# A nanobody against the helical face of ParE

How does a loop hold on to a surface that is part oil and part charge? That was the problem posed by the toxin ParE1/3/4 from Mesorhizobium, whose largely helical site set aromatic and aliphatic side chains beside exposed aspartates. Every structure and outcome here came from computation, with nothing measured.

Target: MAYKVTYRPLAVGDLDRIYDFIALDSAERAFSYVSRIRDHCDKLSEMPERGVPRDDLAPGVRTLSFERRVLIAYRVDHNAVRIVRVFYAGQDFPSEWVES

Starting nanobody: QVQLQESGGGLVQPGGSLRLSCAASGSLFRLYDMGWYRQAPGKQREQVATINSDGSTNYADSVKGRFTISRDNAKNTVYLQMNSLKPEDTAVYYCNAEKFSFFSGNLESWGQGTQVTVSS

Numbering runs sequentially along each chain, without an antibody scheme. The binder's CDR1 lay against target D20, A23 and L24. Its CDR3 laid three phenylalanines across hydrophobic patches, hydrogen-bonded to target D16, and formed a salt bridge from K99 to target D20.

## L31F, F100L and S104G

The first mutant changed binder L31, which touched target D20, A23 and L24; F100, which lay against target Y19 and F31; and S104, which hydrogen-bonded to target D16. It came out far behind the start in the prediction. No reliable pose emerged, and no single change could be blamed.

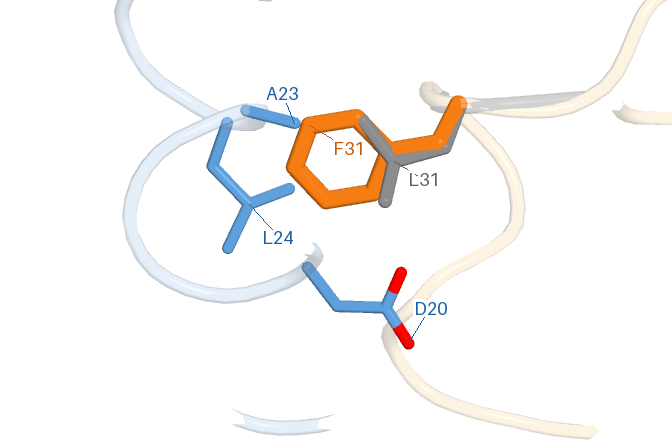
L31F, overlaid on the earlier pose near target D20, A23 and L24, with the old side chain gray, the new orange and target residues blue. Here and below, any dashes link polar atoms that lie close in one sampled model; only those that persist from model to model count as bonds in the text.

## L28K, L31Y and F103L

Binder L28 rested on target D20, with L31 alongside, while F103 filled a patch of target Y7, V12, L15, V34 and R38. The prediction put this mutant far behind. Its placement was uncertain, so any pairing of the lysine with target D20 remained speculation.

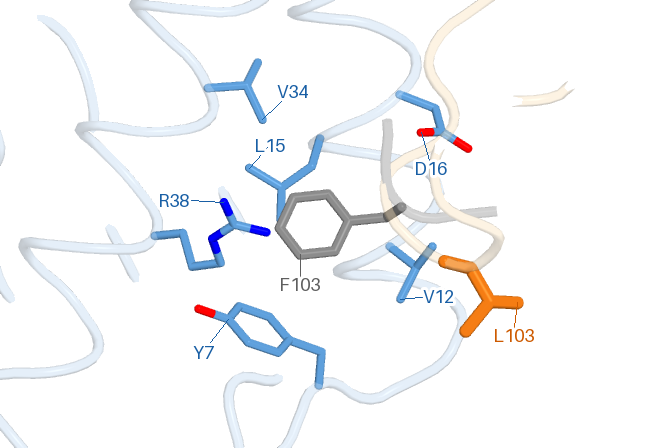
F103L among target Y7, V12, L15, D16, V34 and R38.

## L28D, L31F and S104E

Here both binder leucines beside target D20 changed, along with the serine bonded to target D16. This mutant also trailed by a wide margin, without a dependable pose. New carboxylates near two aspartates may have been repelled, although the phenylalanine could also have contributed.

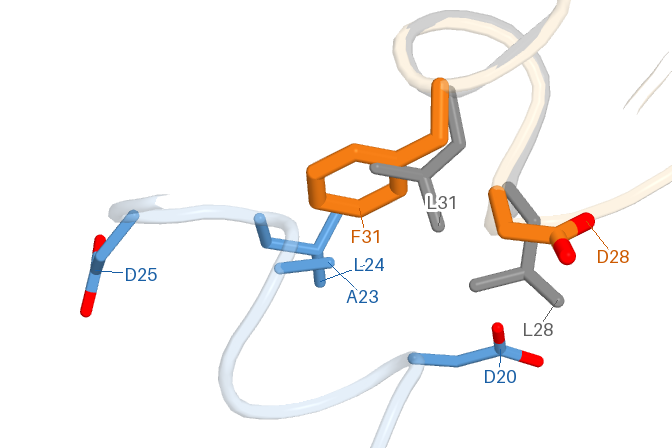
L31F and L28D, overlaid on the earlier pose near target D20, A23, L24 and D25.

## S104G

Binder S104 bonded to target D16 through both backbone and hydroxyl. With glycine there, the mutant came out ahead in the prediction and became the best design so far. G104 only grazed target V12, and binder F102 and F103 lost their backbone bonds to target D16. Binder K99 packed against target D20, but the contacts did not readily explain the gain.

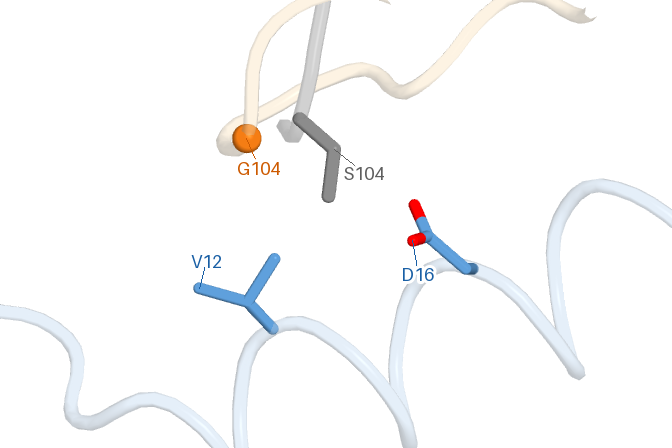
S104G beside target V12 and D16.

## F103Y

This change added a hydroxyl to the binder ring lying against target Y7, V12, L15 and R38. The mutant fell far behind in the prediction. Tyrosine touched the same four residues, so the cost may have come from placing a polar group in a mostly oily patch.

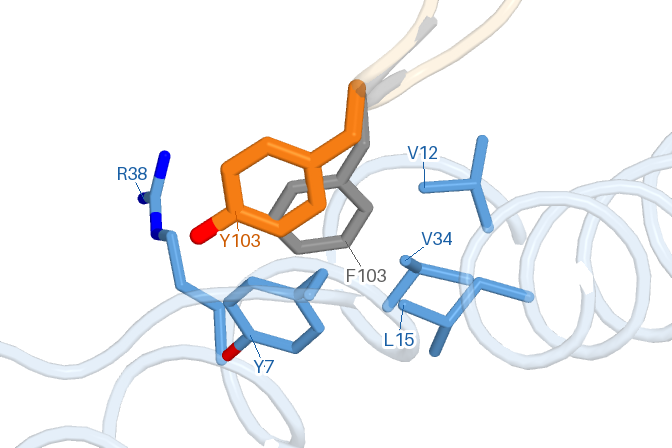
F103Y with target Y7, V12, L15, V34 and R38.

## F100L

Binder F100 lay against two aromatic residues, target Y19 and F31. Leucine there left the mutant far behind the best design so far, with no credible pose. Hydrophobicity alone was apparently insufficient, and the broad, flat ring probably fitted these neighbours better.

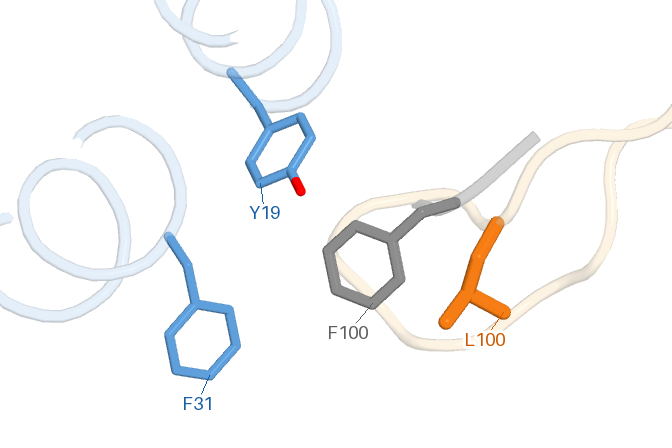
F100L next to target Y19 and F31.

## L31Y, F100I, F102R and F103I

This mutant changed binder L31, beside target A23 and L24, and all three CDR3 phenylalanines, including F102 against target F31, V34, S35 and R38. It landed far behind, and the prediction could not place it reliably. Plausibly too much aromatic surface had gone, with an arginine also introduced near target R38.

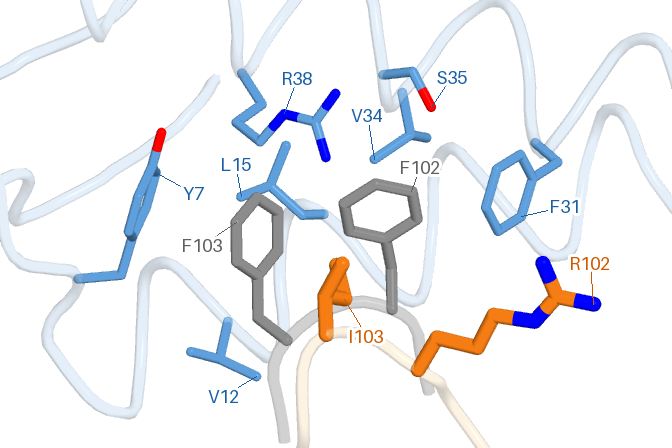
F103I and F102R, overlaid on the earlier pose near target Y7, V12, L15, F31, V34, S35 and R38.

## R30Q, F100G and S101R

Binder R30 bonded to the backbone of target L24, F100 covered the aromatic pair, and S101 bonded to target D16. The mutant came out a long way behind, its pose unresolved. Removing the ring at 100 might alone have sufficed, leaving the other changes unjudged.

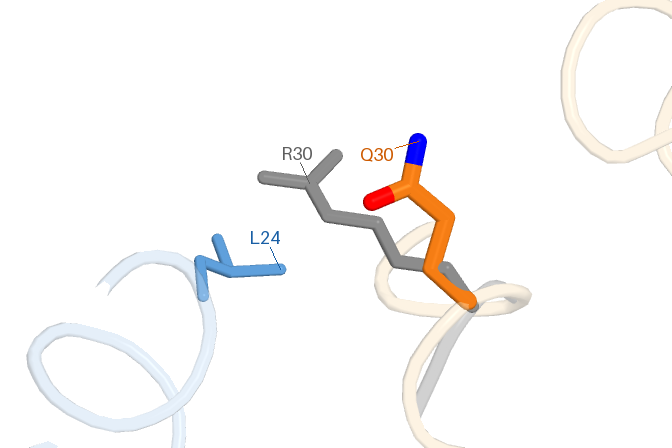
R30Q, overlaid on the earlier pose beside target L24.

## L31H, F103V and G104W

Binder L31 and F103 sat in their respective patches, while G104 brushed target V12. The prediction placed this mutant far behind and offered no trustworthy pose. Valine may have underfilled its patch, or tryptophan crowded the loop, but the three effects were inseparable.

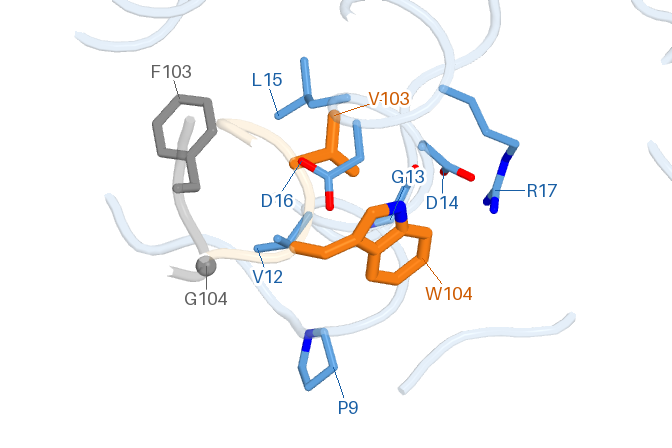
F103V and G104W, overlaid on the earlier pose near target P9, V12, G13, D14, L15, D16 and R17.

## D54N, E98K, S101R and F103M

Binder D54 in CDR2 and E98 in CDR3 had no lasting target contact. S101 bonded to target D16, and F103 touched target Y7, V12, L15 and R38. This mutant came out ahead in the prediction, and all four changes were carried forward.

R101 lay against target D16, while N54 and K98 stayed clear of the target. M103 touched target Y7, V12 and L15, and the binder backbone at 102, 103 and 104 bonded to target D16 again. Flexible methionine may have let the loop settle, or added positive charge may have suited the aspartates; neither was tested alone.

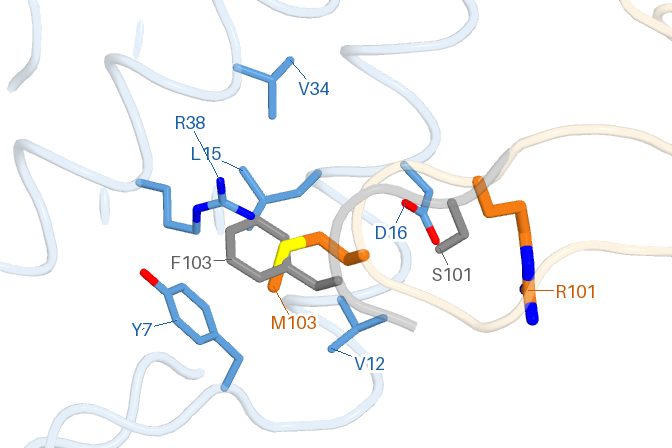
F103M and S101R with target Y7, V12, L15, D16, V34 and R38.

## M34L, G104S and G105P

Binder M34 and G105 made no persistent target contact, and G104 bonded to target D16 through its backbone. The prediction put this mutant ahead, making it the best design so far. Serine restored a side-chain bond to target D16, while binder L34 and P105 remained out of contact. Proline may have stiffened the loop. Since glycine had earlier beaten serine, the preference at 104 possibly depended on its neighbours.

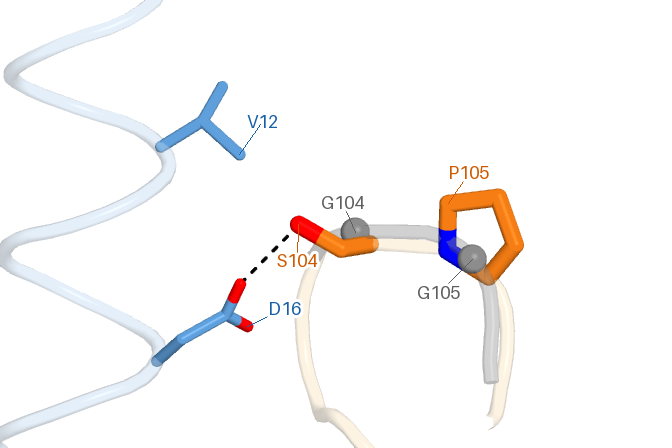
G104S and G105P near target V12 and D16.

## K99R, F100W, R101S and F102W

Binder K99 paired with target D20, R101 grazed target D16, and F100 and F102 covered the area around target Y19 and F31. The mutant dropped far behind in the prediction. R99 kept the salt bridge and S101 bonded to target D16, but the pose shifted. W102 moved onto target Y7, V12 and L15, while binder M103 lost target Y7, L15 and D16. The larger rings seemed to have displaced a well-seated neighbour.

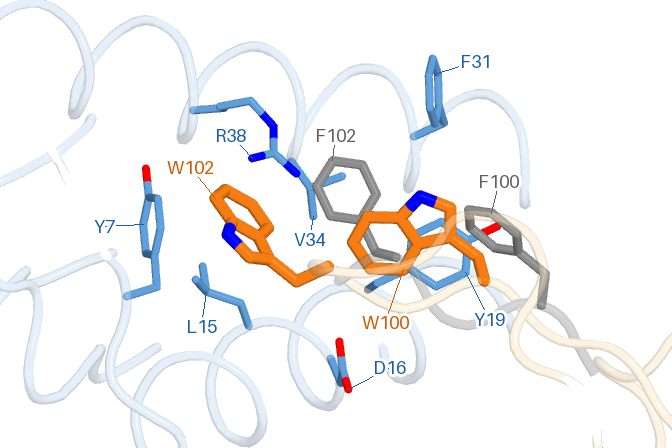
F102W and F100W among target Y7, L15, D16, Y19, F31, V34 and R38.

## L28W, L31W and F100W

Binder L28 and L31 both touched target D20 and L24, and F100 met target Y19 and F31. With three tryptophans, the mutant finished far behind and lacked a convincing pose. Their combined bulk may have prevented a close approach to the helices.

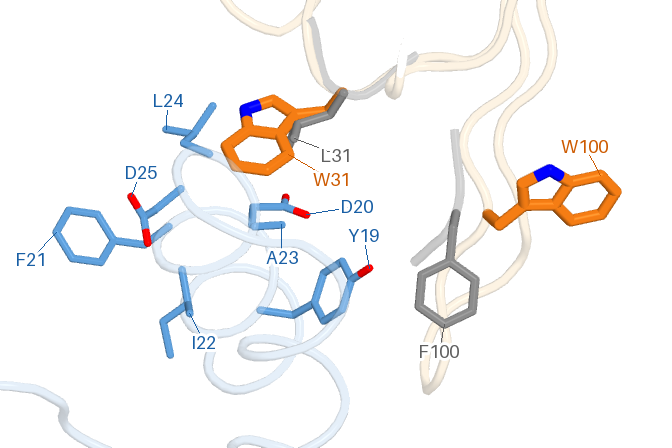
L31W and F100W, overlaid on the earlier pose near target Y19, D20, F21, I22, A23, L24 and D25.

## L28F, R101G and M103L

Binder L28 touched target D20 and L24, R101 skimmed target D16, and M103 lay against target Y7, V12 and L15. The prediction left this mutant far behind. F28 kept its partners, G101 had none, and L103 traded target Y7 for R38. Binder F100 also lost target F31, and F102 lost target S35, suggesting a loop less well seated.

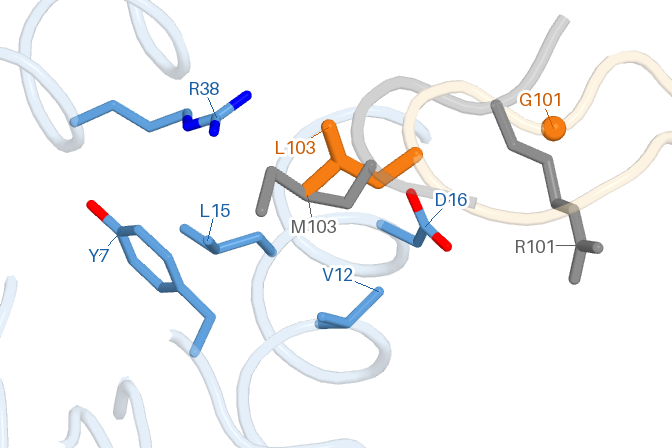
M103L and R101G with target Y7, V12, L15, D16 and R38.

## R30W

Binder R30 both leaned on target L24 and bonded to its backbone. The tryptophan mutant came out behind in the prediction. It kept the packing but lost the bond, and binder L28 slipped off target L24. Arginine's long reach and polar tip probably mattered here.

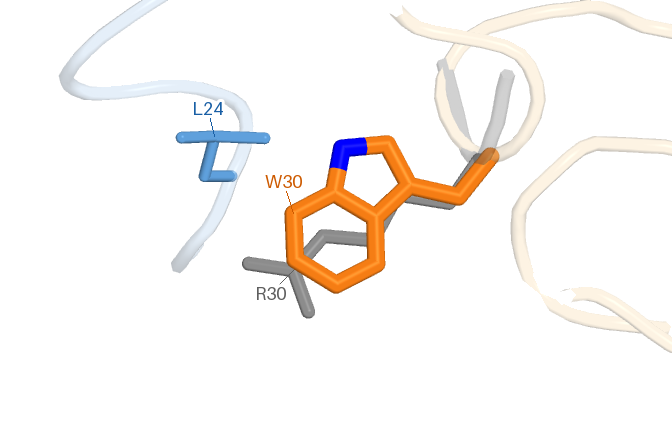
R30W beside target L24.

## M103W

Binder M103 touched target Y7, V12 and L15, with a backbone bond to target D16. Tryptophan put the mutant behind the best design so far. It kept those contacts and added target R38, so the contacts did not explain the loss; a bulky, rigid ring may simply have fitted less comfortably.

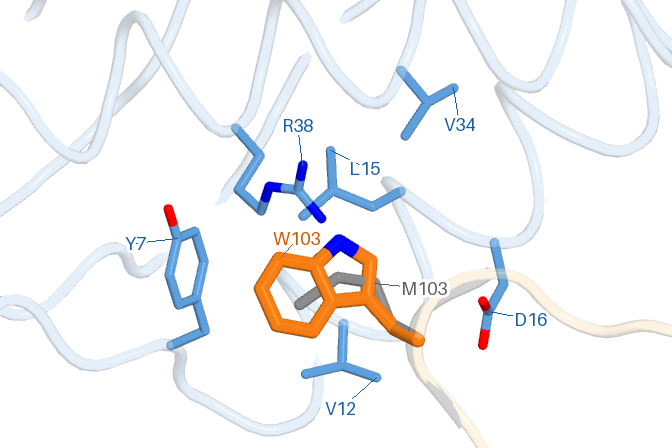
M103W among target Y7, V12, L15, D16, V34 and R38.

## The resulting design

The best design overall carried M34L, D54N, E98K, S101R, F103M and G105P, with serine back at 104. It came out far ahead of the start, with a confidently predicted interface.

Final nanobody: QVQLQESGGGLVQPGGSLRLSCAASGSLFRLYDLGWYRQAPGKQREQVATINSNGSTNYADSVKGRFTISRDNAKNTVYLQMNSLKPEDTAVYYCNAKKFRFMSPNLESWGQGTQVTVSS

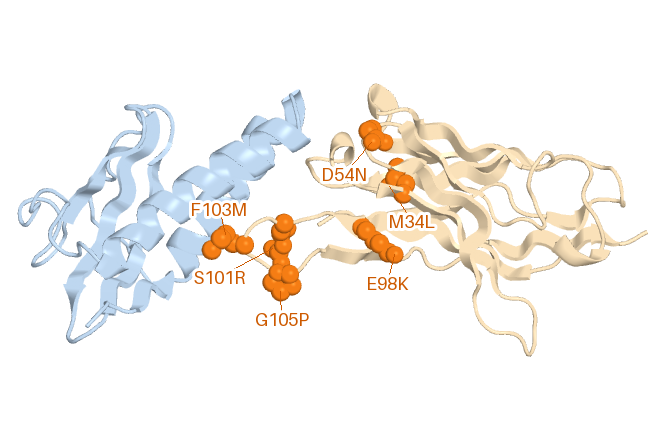
The final complex, with the target pale blue, the binder pale orange and side chains differing from the start as orange spheres.

## What this target wanted

The predictions favored phenylalanine at binder 100 and 102, covering target Y19, F31 and V34, and a hydrophobic side chain at 103 against target Y7, V12 and L15, with methionine in the best combination. Around this core, the binder backbone at 102 to 104 and the S104 hydroxyl held target D16, while K99 paired with target D20. In CDR1, R30 reached the backbone of target L24, and the leucines at 28 and 31 were retained, although they were only ever changed alongside other positions.

The predictions argued against leucine at binder 100, tyrosine or tryptophan at 103, and tryptophan at 30. Less certainly, they discouraged several large rings at once and new acids beside the target's aspartates. They seemed to favor a well-fitted loop over added bulk.